Student: The target is a DUF2835 family protein from Gammaproteobacteria. Its site mixes arginines with a tyrosine and aliphatic side chains. How can a nanobody satisfy charge and hydrogen bonding while covering greasy surface?

Target: MSNPGPAVSSIDVRLSIPAQEYLRLYQSGVANVSAVAVDGRRVQFPSRALRPFVTHQGVVGMFRLYLDEDNRLVNLVRV

Starting nanobody: QVQLVETGGGLVQAGGSLRLSCAASGNISSILDMGWFRQAPGKQRELVAAIVNERYALYADSVKGRFTISRDNTKGSVYLQMNSLKPEDTAVYYCAAGLRSSINSEYDYWGRGTQVTVSS

Predicted complex (target, then binder):
Amino acid sequence: MSNPGPAVSSIDVRLSIPAQEYLRLYQSGVANVSAVAVDGRRVQFPSRALRPFVTHQGVVGMFRLYLDEDNRLVNLVRV
Amino acid sequence: QVQLVETGGGLVQAGGSLRLSCAASGNISSILDMGWFRQAPGKQRELVAAIVNERYALYADSVKGRFTISRDNTKGSVYLQMNSLKPEDTAVYYCAAGLRSSINSEYDYWGRGTQVTVSS
Repeated sequence: MSNPGPAVSSIDVRLSIPAQEYLRLYQSGVANVSAVAVDGRRVQFPSRALRPFVTHQGVVGMFRLYLDEDNRLVNLVRV
Repeated sequence: QVQLVETGGGLVQAGGSLRLSCAASGNISSILDMGWFRQAPGKQRELVAAIVNERYALYADSVKGRFTISRDNTKGSVYLQMNSLKPEDTAVYYCAAGLRSSINSEYDYWGRGTQVTVSS
């Protein structure tokens, strides 16, 4: 698919990725972060979606992933 | 739209230095990341260095300590200072830019590339 459809669901994840680890993921071409969501579901999503939230502490916080009907990431925000 | 133009490539002796420049034009405010990739003949394109989220530099292990990436936010330019060059650094070097809006893709815009040749 060339474009994701509109968001139909969301899932919340808490992340605490050290800065060195995030940059290594970015550098290595590893495309996805794996995490267990607040509700227990395992999710994978592109590591580059987290680029706007990178700081000297890495990527830390609670994030909401918006998904389309095919479970493709449509948007990701800090909550 | 964003256009990227690389300059600064050339032939240099091993141990020498080069500085690559990449000028961005168009909607440069839409850019979040800029970086340099390289591709040697018969090899896959690889990330050399990038500035992520406008300010966080990262480097491939093979170039750490020798290369320095920098960005001029006001000009939309990115630079790669390459010191202590080795024949293994010989490649076409590409500038790339990633948009703020991009979630599921690699870099969105690419330059035409500039040849760097390091002779022994």

Tutor: We can compare mutants with the reference, the best design so far. Every structure and outcome is a computed prediction, not a lab measurement. Swaps are always in the nanobody, and numbering is sequential along each chain, not by antibody convention.

Student: Leu32 touches target Arg51 and Pro52, Leu58 meets target Leu23, Tyr26 and Gln27, and Asn104 has no steady partner. With L32T, L58M and N104S, is binding tightened or loosened?

Tutor: Loosened, by the look of the prediction, with no reliable pose. Losing leucine packing may hurt, but no swap is isolated.

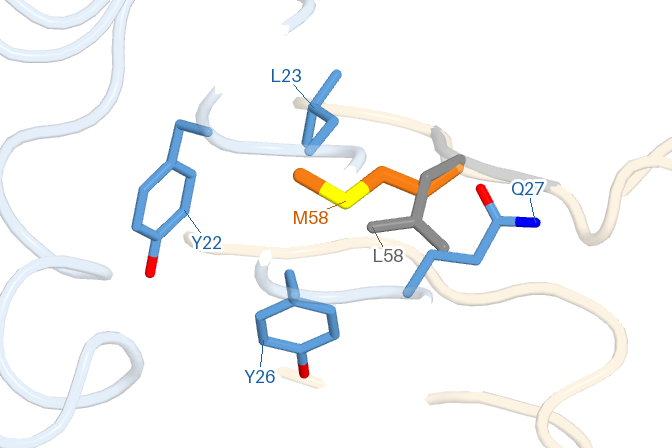
L58M, overlaid on the reference pose, near target Leu23, Tyr26 and Gln27, with the old side chain gray, the new orange and the target blue. Dashes in these pictures mark polar contacts in a single prediction; a bond that most other predictions lack is treated as absent in the text.

Student: Tyr107 in CDR3 rests against target Tyr26 and hydrogen-bonds to it. Is Y107H a gain-of-affinity swap?

Tutor: Yes, predicted affinity improves, making this the reference. Histidine keeps both interactions, and its smaller ring may fit better. CDR2 also gains some contacts and loses others.

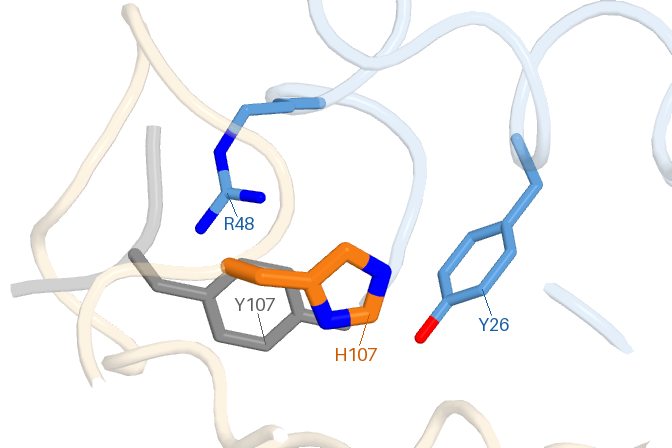
Y107H beside target Tyr26 and Arg48.

Student: Asp33 in CDR1 hydrogen-bonds to target Tyr26 and salt-bridges Arg51. Tyr59 grazes target Leu23, and Leu99's backbone bonds to target Arg51. Your call on D33E, Y59M and L99I: keep, cut or indifferent?

Tutor: Cut; predicted binding worsens sharply, and the pose is uncertain. Glutamate may be too long there, though the other swaps could contribute.

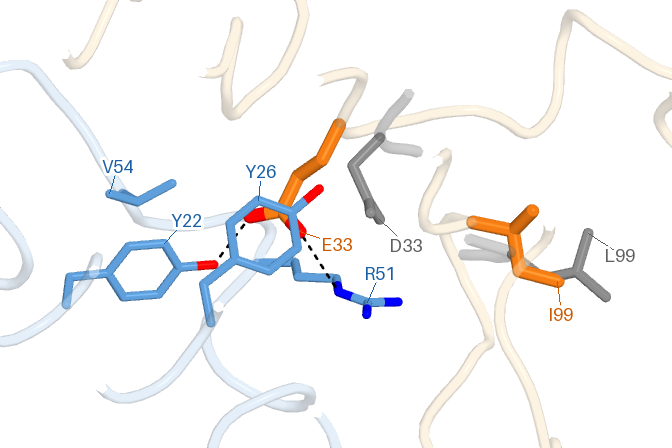
D33E and L99I near target Tyr26 and Arg51.

Student: Glu106's backbone hydrogen-bonds to target Arg48. Is binding diminished in the E106D mutant?

Tutor: No, it is predicted to be about level, so the reference stays. Aspartate only brushes target Val30; the contacts don't explain the tolerance.

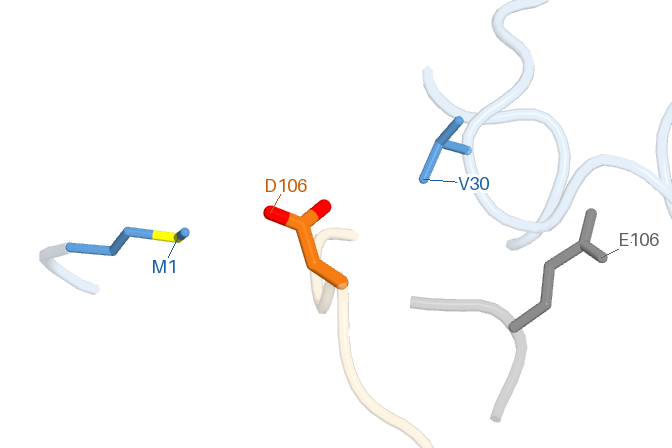
E106D near target Met1 and Val30, with the reference overlaid on the new pose.

Student: Asn104 grazes target Arg48, and His107 holds target Tyr26. Would N104G with H107Y be worth keeping?

Tutor: No, modelled binding declines steeply, although those contacts persist and tyrosine also reaches Arg48. Undoing the histidine probably costs something, and glycine may slacken the loop.

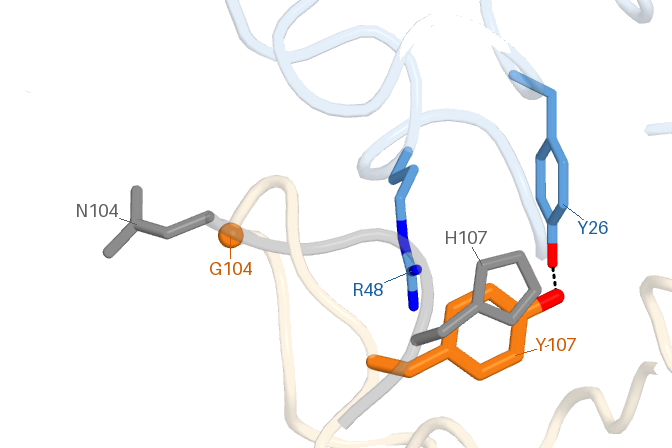
H107Y and N104G near target Tyr26 and Arg48.

Student: Ala50 in CDR2 lies against target Tyr26. Does A50I tighten or loosen binding?

Tutor: It is predicted to loosen it. Isoleucine still touches Tyr26, but nanobody Val52 loses target Arg51, suggesting that the bulk displaces neighbours.

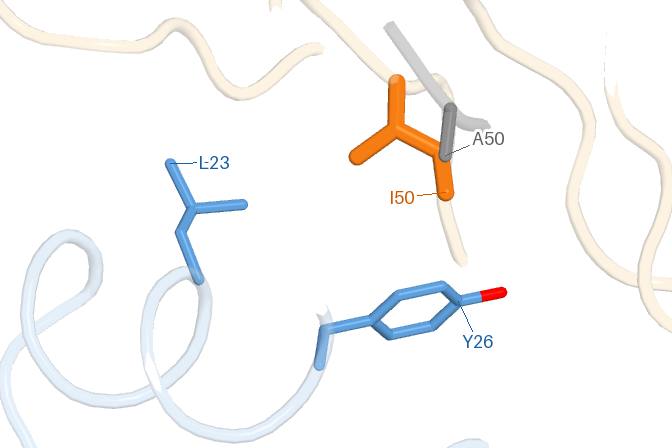
A50I beside target Leu23 and Tyr26.

Student: Ile103 touches target Pro46 and Leu73, Ser105's backbone bonds to target Arg48, and His107 holds target Tyr26. Do I103V, S105D and H107Y gain affinity?

Tutor: No, they reduce predicted affinity. Valine meets target Ala49 and Leu73, aspartate adds Val30 and Pro46, and tyrosine adds Arg48. Losing histidine may outweigh these additions.

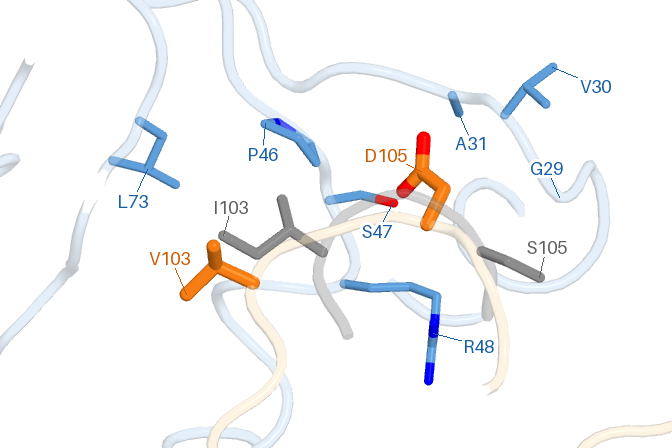
I103V and S105D near target Val30, Pro46, Arg48 and Leu73.

Student: Ser101 has no steady partner, while Ser105 and His107 engage target Arg48 and Tyr26. Keep, cut or indifferent on S101L, S105D and H107F?

Tutor: Cut; computed binding is far worse, with no dependable pose. Phenylalanine cannot make histidine's side-chain hydrogen bond, which is one possible cause.

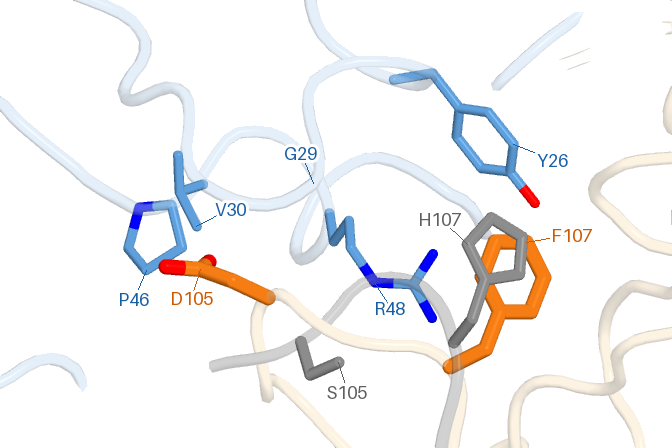
S105D and H107F near target Tyr26 and Arg48.

Student: Ala50 and His107 both touch target Tyr26, and Gly98 skims target Arg48 and Arg51. Do A50R, G98N and H107Y diminish binding?

Tutor: Yes, greatly in the prediction, and no pose is convincing. Arginine may crowd Tyr26 and repel this positive site, but its share is unknown.

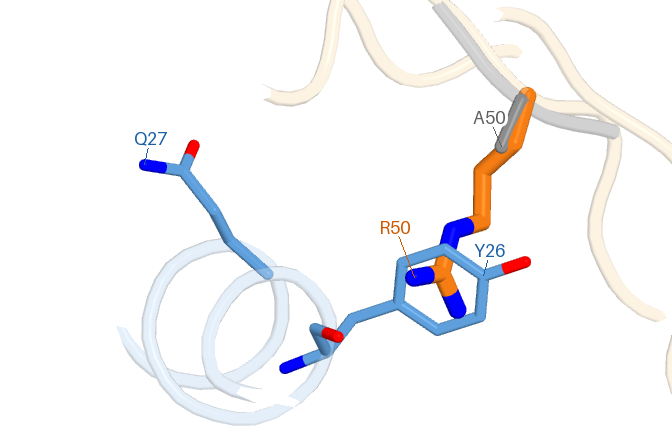
A50R, overlaid on the reference pose, near target Tyr26 and Gln27.

Student: Tyr56 in CDR2 covers target Val54, Thr55 and His56, and Leu99's backbone bonds to target Arg51. Would Y56F with L99A be worth adopting?

Tutor: Not especially; expected binding barely changes. Those contacts survive, suggesting that neither the hydroxyl nor the leucine side chain is essential.

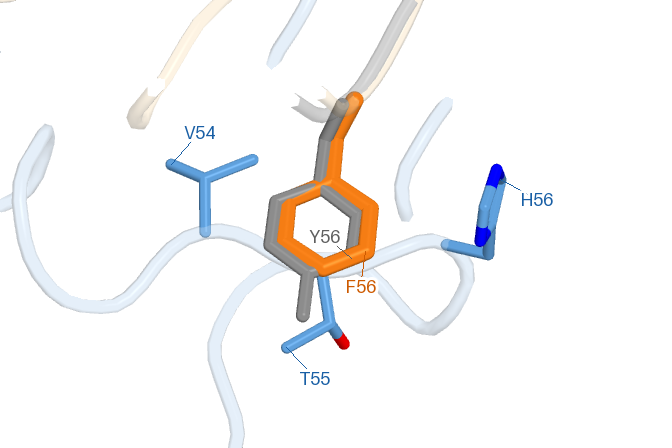
Y56F beside target Val54, Thr55 and His56.

Student: Asp33 links target Tyr26 and Arg51. With D33K, is binding tightened or loosened?

Tutor: Greatly loosened, the prediction suggests, with no settled pose. Lysine replaces a salt bridge with likely repulsion from Arg51.

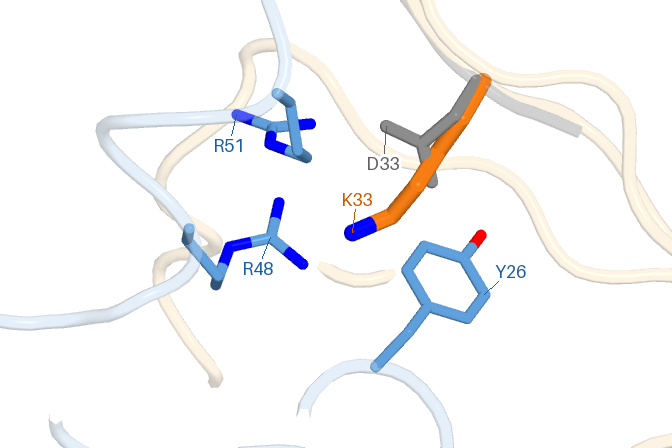
D33K, overlaid on the reference pose, near target Tyr26, Arg48 and Arg51.

Student: Asn53 in CDR2 hydrogen-bonds to the target backbone at Pro52 and Val54. Is N53R a gain-of-affinity swap?

Tutor: No, predicted affinity falls sharply, and placement becomes unreliable. Arginine is probably too long to reproduce the small amide's bonds.

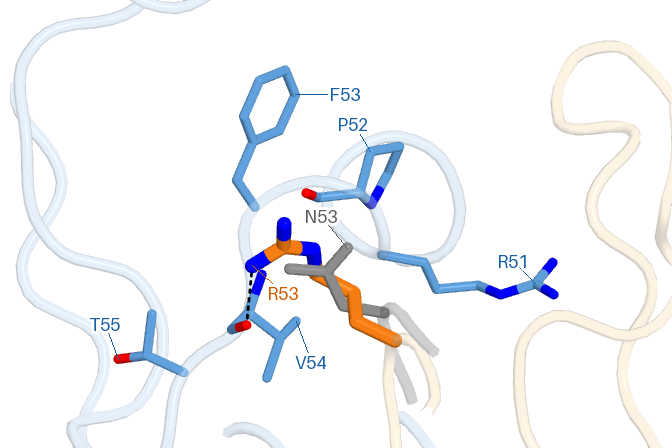
N53R near target Arg51, Pro52 and Val54.

Student: Val52 nestles among target Tyr26, Arg51 and Val54, while the Ser102 and Ser105 backbones bond to target Arg51 and Arg48. Your call on V52Y, S102A and S105Q?

Tutor: Cut; modelled binding is much worse, without a trustworthy pose. Tyrosine may overfill valine's space, although the serine swaps could also matter.

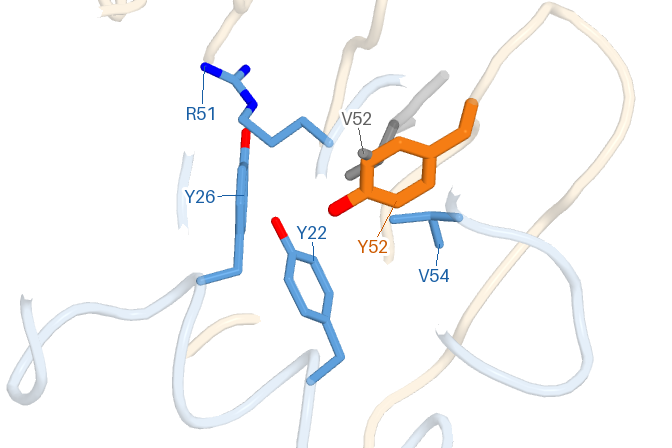
V52Y among target Tyr22, Tyr26, Arg51 and Val54.

Student: Tyr56 covers target Val54, Thr55 and His56, and Ser105's backbone bonds to target Arg48. Is binding diminished with Y56A and S105G?

Tutor: No, it is predicted to be enhanced, and both join the reference. Alanine still touches target Val54 and Thr55, and glycine keeps the backbone bond. Nanobody Leu47 gains a hydrogen bond to target Gln27, as do Asn53 and Arg100 to target Arg51. Together, the smaller residues may let the nanobody settle closer.

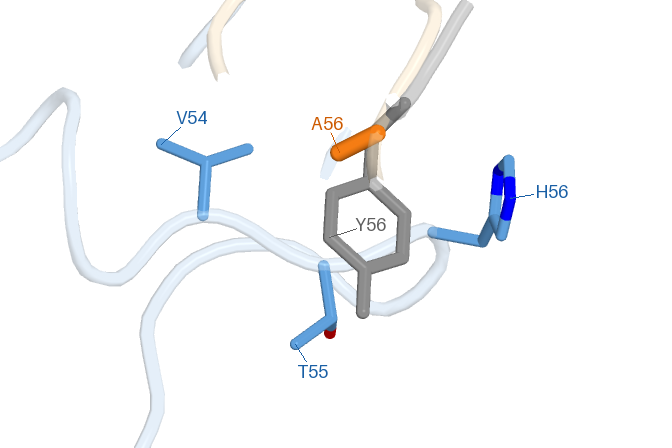
Y56A beside target Val54, Thr55 and His56.

Student: Leu32 in CDR1 leans on target Arg51 and Pro52. Would L32Y be worth keeping?

Tutor: Not especially; predicted binding hardly moves, so leucine stays. Tyrosine touches the same pair, suggesting room for a ring but no reward.

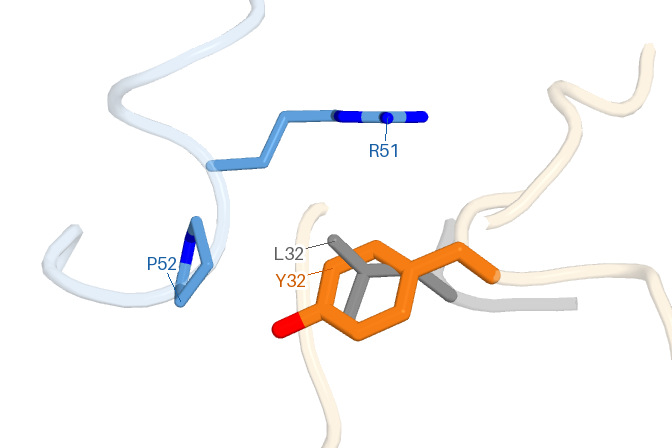
L32Y beside target Arg51 and Pro52.

Student: Asp33 still bonds to target Tyr26 and Arg51. Does D33M tighten or loosen binding?

Tutor: It loosens predicted binding severely, leaving no credible pose. Methionine is neutral, so losing the carboxylate seems damaging even without charge reversal.

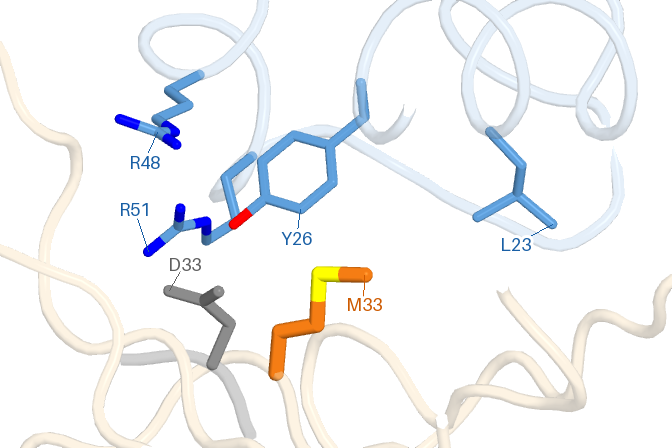
D33M near target Tyr26 and Arg51.

Student: Glu54 has no steady partner, Ile103 touches target Ala49 and Leu73, and Glu106 touches target Val30. Do E54P, I103L and E106D gain affinity?

Tutor: Yes, computed affinity improves, and all three are kept. Leucine additionally reaches target Val74, and aspartate's backbone bonds to target Arg48, though two backbone bonds elsewhere in CDR3 disappear. Proline makes no steady contact but may stiffen CDR2. E106D alone is neutral in an earlier reference, and no single swap can take the credit.

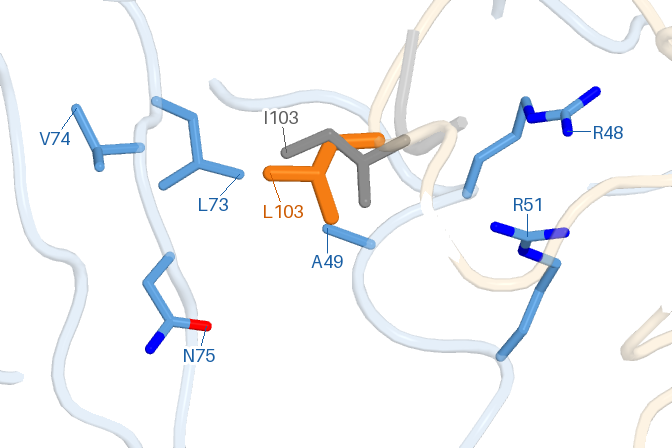
I103L near target Ala49, Leu73 and Val74.

Student: Which design is best overall?

Tutor: This one, carrying E54P, Y56A, I103L, S105G, E106D and Y107H. It is predicted to bind far better than the start, with a confidently modelled interface.

Final nanobody: QVQLVETGGGLVQAGGSLRLSCAASGNISSILDMGWFRQAPGKQRELVAAIVNPRAALYADSVKGRFTISRDNTKGSVYLQMNSLKPEDTAVYYCAAGLRSSLNGDHDYWGRGTQVTVSS

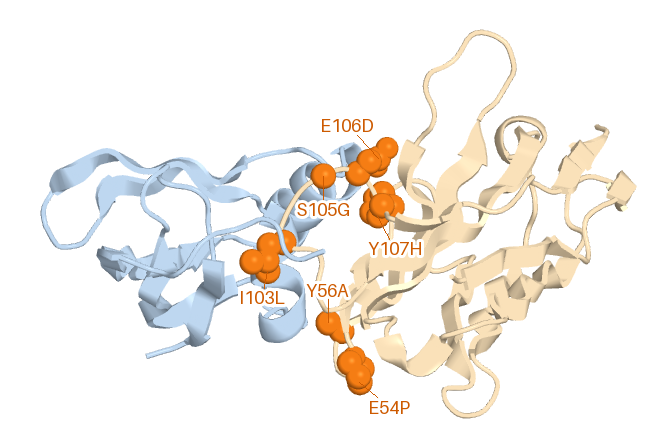
The final complex, with the target pale blue, the nanobody pale orange and changed side chains as orange spheres.

Student: What does this target want from a binder?

Tutor: The predictions favor a close fit around target Tyr26 and Arg51. On the nanobody, that means a short carboxylate at 33, histidine over tyrosine at 107, a small residue at 50 and probably compact valine at 52. Asn53 supplies a short amide for the target backbone, while the CDR3 backbone engages target Arg48 and Arg51.

Small residues at 56 and 105, and Leu103 on the target's hydrophobic patch, are favored only as parts of combinations. Position 32 accepts leucine or tyrosine. The predictions argue against removing or reversing the charge at 33, adding bulk at 50, or putting arginine at 53.